Interviewer: Which surface of the target does this antibody Fv cover?

Designer: A mostly helical, lysine-rich face of ribosome hibernation promoting factor from Bacteroidota, plus adjoining loops. All structures and outcomes here are computed predictions, not measurements.

Interviewer: The target sequence is: MKVHTEAVQFKADSKLIDYVEKKVGKMEQYFDHIIEAQVYLKLENSGQVRDKIAEVRLSVPGDTIIVKETSKTFEASIDSAVDTLKRQLIKYKEKNDKVTR

The starting binder is: VH: DVQLQESGPSLVKPSQTLSLTCSVTGDSVTNIAMSWIRKFPGNRLEYMGYVLRSGITDYNPSLKSRISITRDTSKNQYYLDLNSVTTEDTATYYCANGQLVYWGQGTLVTVSA VL: DIVLTQSPATLSVTPGNSVSLSCRASQSVEMFLHWYQQKSHESPRLLIKYASTLESGIPSRFSGSGSGTDFTLSINSVETEDFGMYFCQQNYGDVTTFGGGTKLEIK

Here is the predicted structure of the unmutated complex.
Amino acid sequence: MKVHTEAVQFKADSKLIDYVEKKVGKMEQYFDHIIEAQVYLKLENSGQVRDKIAEVRLSVPGDTIIVKETSKTFEASIDSAVDTLKRQLIKYKEKNDKVTR
Amino acid sequence: DVQLQESGPSLVKPSQTLSLTCSVTGDSVTNIAMSWIRKFPGNRLEYMGYVLRSGITDYNPSLKSRISITRDTSKNQYYLDLNSVTTEDTATYYCANGQLVYWGQGTLVTVSA
Amino acid sequence: DIVLTQSPATLSVTPGNSVSLSCRASQSVEMFLHWYQQKSHESPRLLIKYASTLESGIPSRFSGSGSGTDFTLSINSVETEDFGMYFCQQNYGDVTTFGGGTKLEIK
């Protein structure tokens, strides 16, 4: 699937973009009908140590699965988002398998 | 139904490149993430790496820069290249989809001088 | 890498008896643990996905349980067609790994 990554109001280096695309792209190994992914990387300018926001939106047939995580690094936020997405994708598949067949 | 078939040489000499093909029927390679797995003598399975529908690849660190997974959408095929082989690369090689539900029948590759 | 340790390495059983196969992970894989059967000269066959969900077309005598680090594959009333190798596989970590296998053989 295509993974579109947007760094909001900052410039992400290529290593971070590659990390995001590999981690989020790997979600298609859990469900092969994911349409696309939109990833928004944001800095929360609040003075808190954990200010690296990752929002991942997976477009799936008939739904959009959205996860948002905040951590000390973008990589940690993506890792947490992916862990949540794995579980949500499996629940989505089980719900759709019952409805379609 | 998706069907997978591995093909390639059964014998490769040390230091050469092992090159295998996975032919896909029943769906397009643009719709399927693909994985390569090998089984060593003694029944140990090793996940080698994958290529996503986007063409993004990732590889088992144990294979480092020796491995390349590619595809040809016009032929509906996936490829495995493993460089600089040794006798330790003797194994049965499988292609499978990303969820490891559909597997090819496997092809034995022996690396021998 | 997440190491999957299967026990026993070999399990001898008389057809009709029930068995349990163990898989332990070196760290939590949550429910992302899958079981495969492989008979001689065949490719692996998915039996159980996500610890406990039976794959379509697999006989109901197969069942899976566990989460985190300890997992069990159970076969109620083993049939002669069930003899072969059994592998666990996890896809929670960055690198997919397999267990070393359990050989199920006739006693």
């Amino acid at each position: 699937m295509k993974v579109h990554t947007e760094a909001v109001q900052f410039k992400a280096d290529s290593k971070l973009i590659d990390y995001v695309e590999k981690k989020v792209g790997k979600m298609e190994q859990y469900f092969d009908h994911i349409i696309e992914a939109q990833v928004y990387l944001k800095l929360e300018n609040s003075g808190q140590v954990r200010d690296k926001i990752a929002e991942v939106r997976l477009s799936v047939p008939g739904d959009t699965i959205i996860v948002k995580e905040t951590s000390k690094t973008f990589e940690a936020s993506i890792d947490s988002a992916v862990d949540t997405l794995k579980r949500q994708l499996i629940k989505y598949k089980e719900k759709n398998d019952k409805v379609t067949r | 139904d998706v069907q997978l078939q591995e093909s390639g040489p059964s014998l490769v000499k040390p230091s050469q490149t092992l090159s295998l093909t996975c032919s896909v029927t029943g769906d397009s390679v643009t719709n399927i993430a693909m994985s390569w797995i090998r089984k060593f003598p003694g029944n140990r399975l090793e996940y080698m790496g994958y290529v996503l529908r986007s063409g993004i690849t990732d590889y088992n660190p144990s294979l480092k820069s020796r491995i390349s997974i590619t595809r040809d959408t016009s032929k509906n095929q996936y490829y495995l290249d493993l460089n600089s082989v040794t006798t330790e690369d003797t194994a049965t090689y499988y292609c499978a989809n990303g969820q490891l539900v559909y597997w090819g029948q496997g092809t034995l590759v022996t690396v021998s001088a | 890498d997440i190491v999957l340790t299967q026990s026993p390495a070999t399990l001898s059983v008389t057809p009709g008896n029930s068995v349990s196969l163990s898989c332990r992970a070196s760290q939590s894989v949550e429910m992302f643990l899958h079981w495969y059967q492989q008979k001689s000269h065949e490719s692996p066959r998915l039996l159980i996905k996500y610890a406990s969900t039976l794959e379509s077309g697999i006989p109901s005598r197969f069942s899976g349980s566990g989460s985190g680090t300890d997992f069990t594959l159970s076969i109620n009333s083993v049939e002669t067609e069930d003899f072969g190798m059994y592998f666990c596989q996890q896809n929670y970590g960055d690198v997919t790994t397999f267990g070393g296998g359990t050989k199920l053989e006739i006693k």

How are residues identified?

Designer: Numbering runs sequentially along each chain. Binder residues are labelled heavy-chain or light-chain; unlabelled ones belong to the target.

Interviewer: Heavy-chain Y50 rests against K26 and Q29, heavy-chain R53 salt-bridges E28 and hydrogen-bonds the D32 and I34 backbones, and light-chain F32 meets Y30, K86 and R87. Does heavy-chain Y50→H + R53→K + light-chain F32→N make binding less effective?

Designer: Yes, far less, by prediction. Lysine loses the salt bridge and I34 bond, while histidine and asparagine only graze the target. Both polar anchoring and aromatic packing probably suffer.

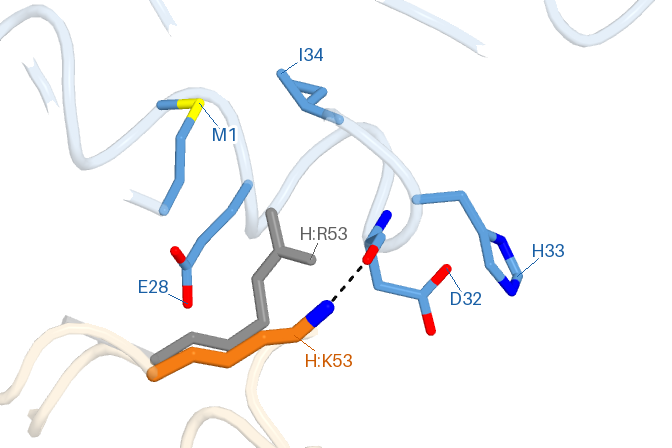
Heavy-chain R53→K, old side chain gray and new orange, with target E28, D32 and I34 in blue. Dashes in these pictures mark polar contacts in a single prediction; the text follows the consensus of the predictions, so the two can differ.

Interviewer: Heavy-chain Q99 and light-chain N91 hydrogen-bond Y30; light-chain V95 brushes K26. How does heavy-chain Q99→G + light-chain N91→A + V95→P alter recognition?

Designer: Predicted recognition worsens sharply, leaving no reliable placement. Glycine and proline may disturb the loops' shapes.

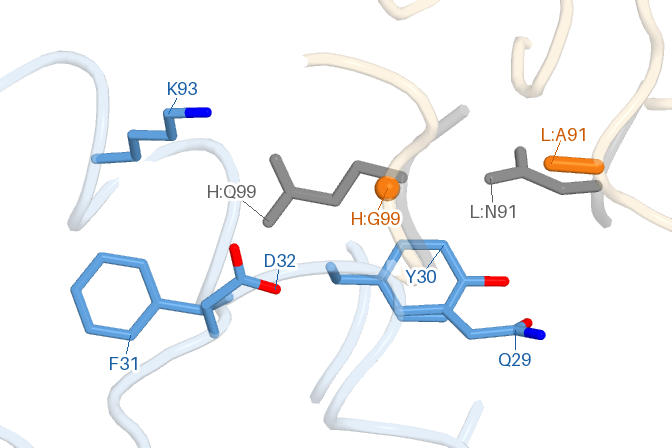
Heavy-chain Q99→G + light-chain N91→A, with target Q29 and Y30.

Interviewer: Heavy-chain T57 grazes K22. Changing it alongside those E28 and Y30 partners, which way does heavy-chain R53→H + T57→I + light-chain N91→V shift affinity?

Designer: Steeply downward, as modelled. The placement is too uncertain for contacts to explain why.

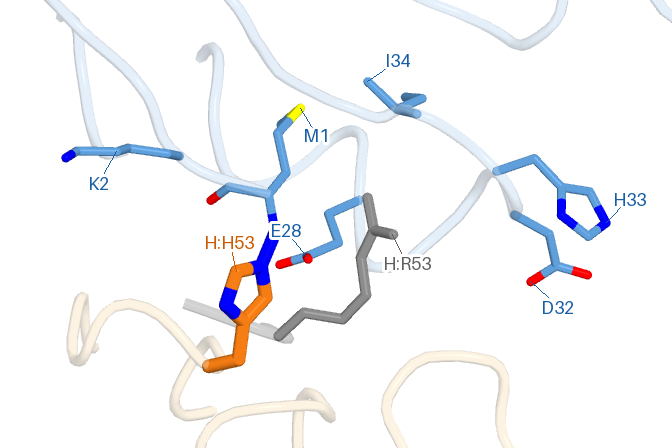
Heavy-chain R53→H, with target E28, D32 and I34.

Interviewer: Light-chain Y50 leans on I90. Would heavy-chain Y50→T + R53→Y + light-chain F32→E + Y50→V, which also changes partners of K26, E28 and Y30, tighten or loosen the grip?

Designer: Loosen it greatly, the prediction says. The new tyrosine bonds to the loop backbone around H33, and glutamate pairs with K86, but the E28 and K22 salt bridges vanish. Thinner aromatic packing probably adds to the cost.

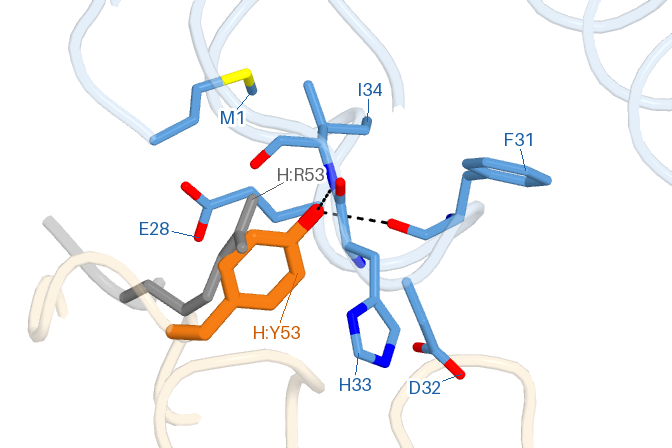
Heavy-chain R53→Y, with target E28, F31, H33 and I34.

Interviewer: Heavy-chain I56 skims E21 and K22, and heavy-chain G98 skims Q29. Light-chain Y92 bonds K86 through its backbone; light-chain T96 has no lasting contact. Would heavy-chain I56→F + G98→M + light-chain Y92→H + T96→D be preferred over the start?

Designer: Yes, it is predicted to bind better and becomes the current lead. Phenylalanine lies against E21 and K22, methionine against K26 and Q29. Histidine adds a K86 hydrogen bond, and aspartate replaces heavy-chain Y47 in bonding Q29. Filling loosely occupied space plausibly helps, though no substitution earns sole credit.

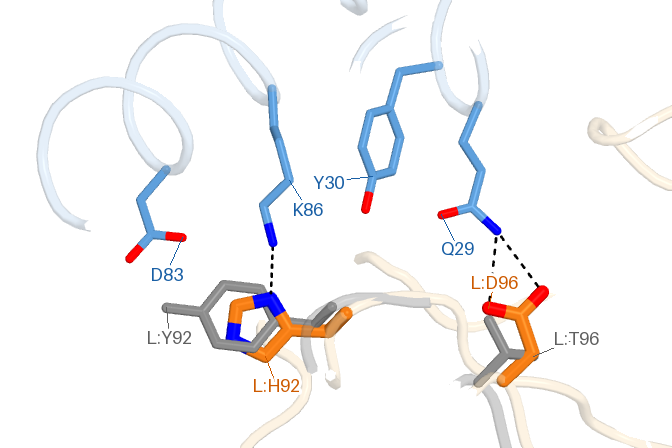
Light-chain Y92→H + T96→D, with target Q29 and K86.

Interviewer: In this lead, light-chain N91, D94 and D96 engage the target's Y30, K23 and Q29 respectively; heavy-chain S54 brushes M1. What do you anticipate from heavy-chain S54→H + light-chain N91→D + D94→Y + D96→N?

Designer: A large predicted decline. Contacts form with M1 and R101, but the K23 salt bridge goes. Removing acids beside the target's lysines may outweigh the gains.

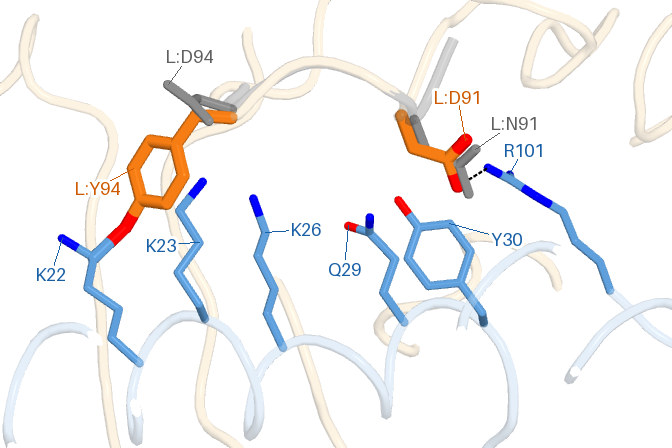
Light-chain N91→D + D94→Y, with target K22, K23 and R101.

Interviewer: Heavy-chain F56 covers E21 and K22, heavy-chain M98 and light-chain D96 share Q29, and heavy-chain L100 has no steady partner. Does heavy-chain F56→L + M98→L + L100→G + light-chain D96→V make binding less effective?

Designer: Yes, much less in the model. Packing on E21 disappears, and valine cannot supply the side-chain hydrogen bond to Q29. Glycine may also slacken its loop.

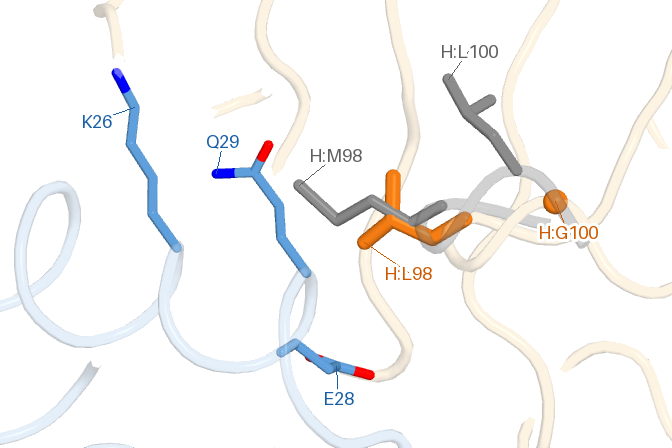
Heavy-chain M98→L + L100→G, with target K26, E28 and Q29.

Interviewer: Heavy-chain R53 and Q99 both bond E28, light-chain N91 bonds Y30, and light-chain K49 sits near the like-charged K93. How does heavy-chain R53→H + Q99→L + light-chain K49→H + N91→T alter recognition?

Designer: Computed recognition is far worse, with no dependable arrangement. Any relief of repulsion seemingly cannot offset changing the polar partners.

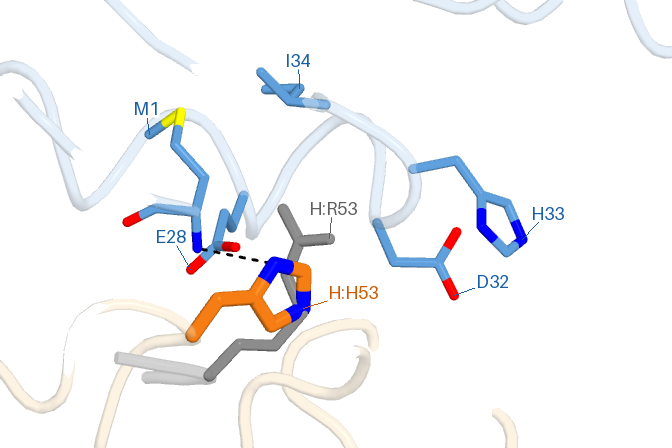
Heavy-chain R53→H, with target M1, E28 and D32.

Interviewer: Heavy-chain F56 and D58 hold K22, light-chain M31 touches R87, and light-chain G93 grazes K26. Which way does heavy-chain F56→Y + D58→N + light-chain M31→K + G93→A shift affinity?

Designer: Neither way; predicted affinity is about the same, so the current lead stays. Tyrosine keeps the ring's packing and bonds D18, and alanine's backbone bonds K26, perhaps balancing losses that include the K22 salt bridge and R87 packing.

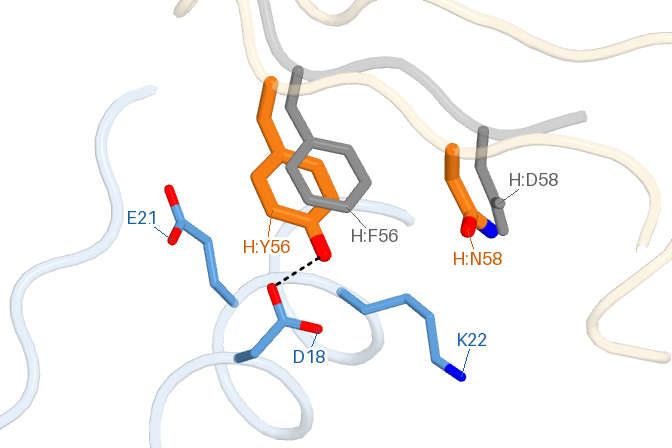
Heavy-chain F56→Y + D58→N, with target D18, E21 and K22.

Interviewer: Would light-chain E30→V + D94→F + D96→G, replacing partners of the target's R87, K23 and Q29, tighten or loosen the grip?

Designer: Loosen it severely, by prediction. No trustworthy complex emerges, but this basic surface probably favors those acids.

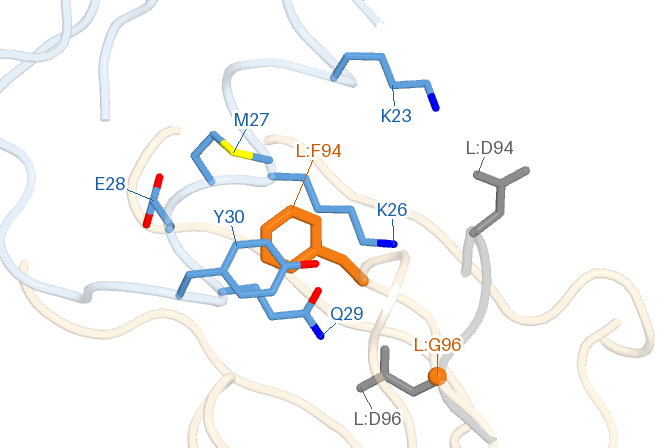
Light-chain D94→F + D96→G overlaid on the earlier pose, with target K23, K26 and Q29.

Interviewer: Heavy-chain R53 holds E28, light-chain E30 and M31 meet R87, and light-chain T53 skims E94. Would heavy-chain R53→N + light-chain E30→W + M31→N + T53→N be preferred?

Designer: No, the current lead is expected to bind far better. The variant's position is unresolved; removing salt-bridging residues from both chains is a plausible cause.

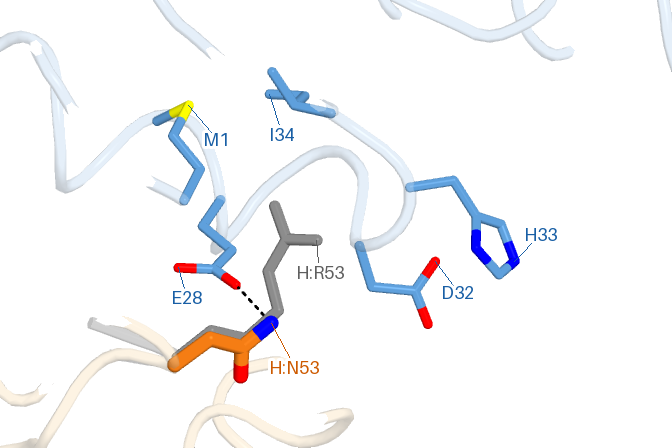
Heavy-chain R53→N, with target E28, D32 and I34.

Interviewer: This step changes partners of K26, E28, Y30 and I90 respectively: heavy-chain Y50→F + R53→S + light-chain F32→Y + Y50→W. What do you anticipate?

Designer: A steep computed decline. The rings keep most of their packing, and serine hydrogen-bonds E28 and M1. However, it lacks arginine's charge and reach to D32 and I34, which may be the main cost.

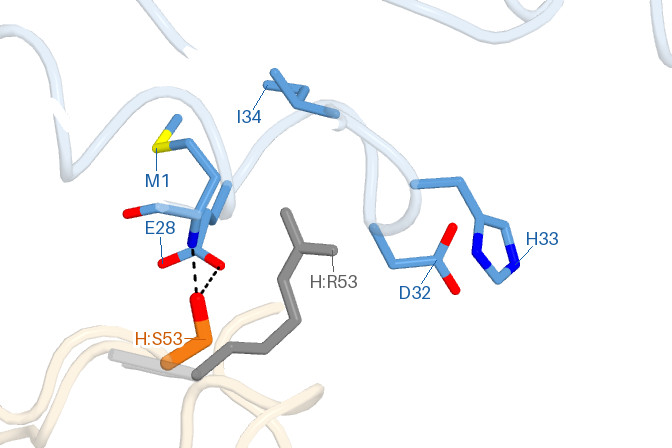
Heavy-chain R53→S, with target M1, E28 and I34.

Interviewer: Heavy-chain F56 and D58 meet K22, heavy-chain Q99 bonds E28's backbone, and light-chain Y50 covers I90. Does heavy-chain F56→Y + D58→E + Q99→H + light-chain Y50→F make binding less effective?

Designer: Yes, far less, as modelled. Histidine spreads across Q29 through D32, but the K22 salt bridge, E21 packing and light-chain D96's bond to Q29 disappear. Broader contact apparently cannot replace those interactions.

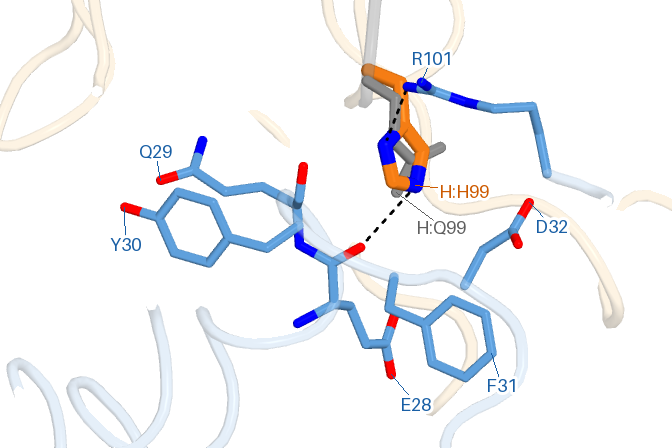
Heavy-chain Q99→H, with target E28 through D32.

Interviewer: Heavy-chain I32 and M34 lack steady contacts, while light-chain H92 hydrogen-bonds K86. How does heavy-chain I32→K + M34→W + light-chain H92→Y alter recognition?

Designer: Predicted recognition improves, making this the current lead. Lysine salt-bridges D32, the restored tyrosine lies against K86, and light-chain D96 gains a salt bridge to K26. Better charge pairing probably helps. Tryptophan has no lasting target contact, so its role is unexplained.

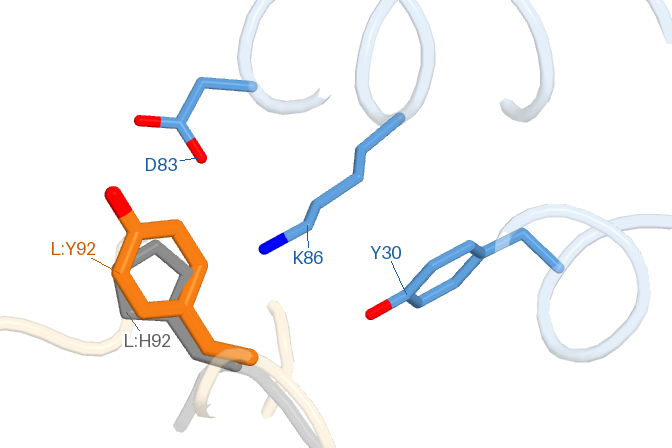
Light-chain H92→Y, with target Y30, D83 and K86.

Interviewer: Heavy-chain R53 and Q99 still bond E28, light-chain N91 bonds Y30, and light-chain D94 pairs with K23. Which way does heavy-chain R53→H + Q99→H + light-chain N91→A + D94→E shift affinity?

Designer: Sharply downward, by prediction, with no settled placement. Shorter, mostly neutral histidine may be a poor substitute for arginine.

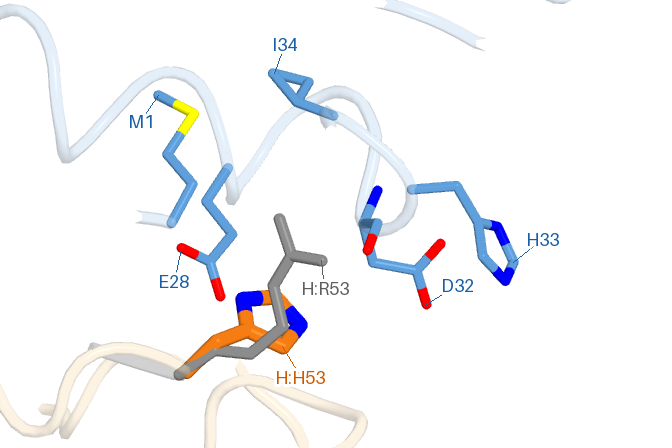
Heavy-chain R53→H overlaid on the earlier pose, with target E28 and D32.

Interviewer: Heavy-chain R53 and D58 salt-bridge the target's E28 and K22, light-chain D94 pairs with K23, and light-chain T53 lacks a steady partner. Would heavy-chain R53→S + D58→E + light-chain T53→R + D94→E tighten or loosen the grip?

Designer: The modelled grip loosens greatly. Both glutamates preserve their salt bridges and the new arginine pairs with target E94, but the bridges to E28 and D32 go. That acidic patch seems to matter more.

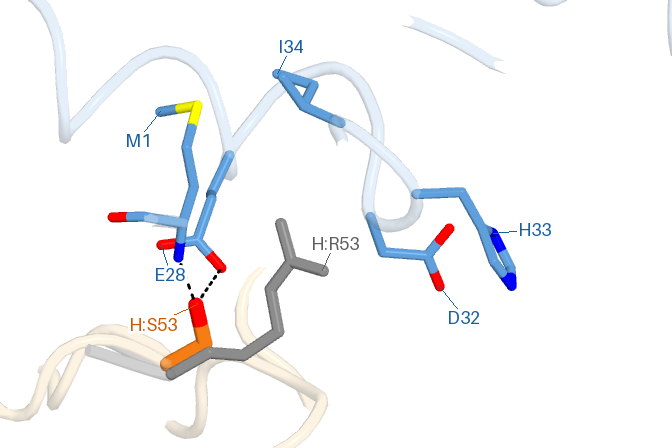
Heavy-chain R53→S, with target M1, E28 and D32.

Interviewer: Heavy-chain L52 sits against G25 and E28, heavy-chain F56 against E21 and K22, and light-chain F32 against Y30, K86 and I90. Would heavy-chain L52→W + F56→Y + light-chain F32→I be preferred?

Designer: No, predictions strongly favor the current lead. Without a credible placement, I can only suggest that tryptophan crowds the helix or isoleucine covers too little.

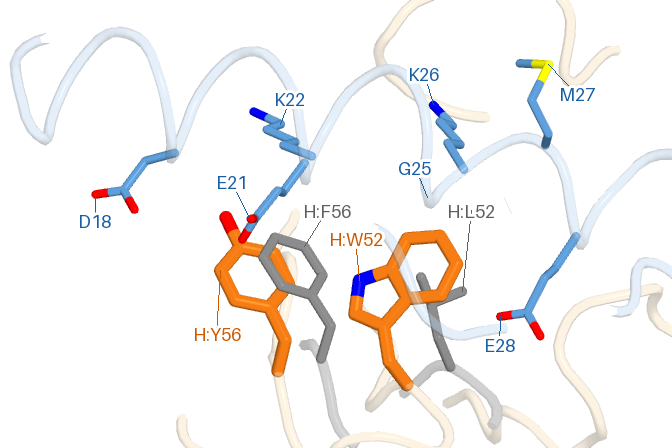
Heavy-chain L52→W + F56→Y, with target E21, K22, G25 and E28.

Interviewer: Which design comes out best overall?

Designer: The one carrying heavy-chain I32→K + M34→W + I56→F + G98→M + light-chain T96→D. It is predicted to bind far better than the start, with a confidently modelled interface.

Its sequence is: VH: DVQLQESGPSLVKPSQTLSLTCSVTGDSVTNKAWSWIRKFPGNRLEYMGYVLRSGFTDYNPSLKSRISITRDTSKNQYYLDLNSVTTEDTATYYCANMQLVYWGQGTLVTVSA VL: DIVLTQSPATLSVTPGNSVSLSCRASQSVEMFLHWYQQKSHESPRLLIKYASTLESGIPSRFSGSGSGTDFTLSINSVETEDFGMYFCQQNYGDVDTFGGGTKLEIK

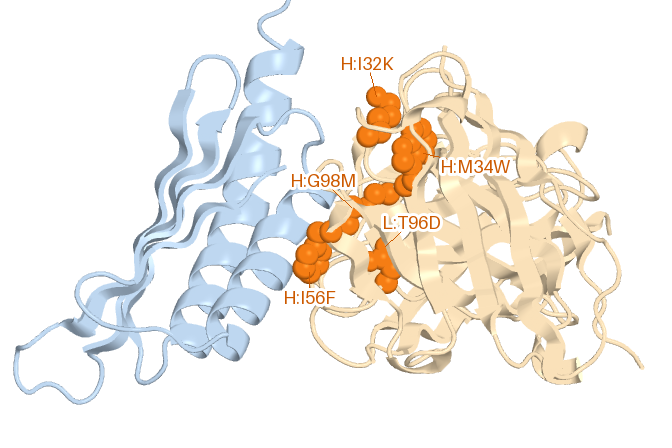
The final complex, target pale blue and binder pale orange, with side chains that differ from the start as orange spheres.

Interviewer: What does this target want from a binder?

Designer: The predictions favor matched charges. Heavy-chain R53 and K32 meet the target's acidic E28 and D32. Acids at heavy-chain D58 and light-chain D94, D96 and E30 answer the target's K22, K23, K26 and R87 respectively.

They also favor close packing along the helices, from rings at heavy-chain Y50 and F56 and light-chain F32, Y50 and Y92, and from nonpolar heavy-chain L52 and M98. Polar heavy-chain Q99 and light-chain N91 engage the central stretch from E28 to Y30.

Substitutions always come in groups here, so individual blame is uncertain. Still, every step replacing heavy-chain R53 or Q99, or light-chain F32, N91 or D94, fares far worse, even with similar side chains. The predictions favor keeping these residues, filling gaps beside them, and avoiding trades of central salt bridges for contacts at the rim.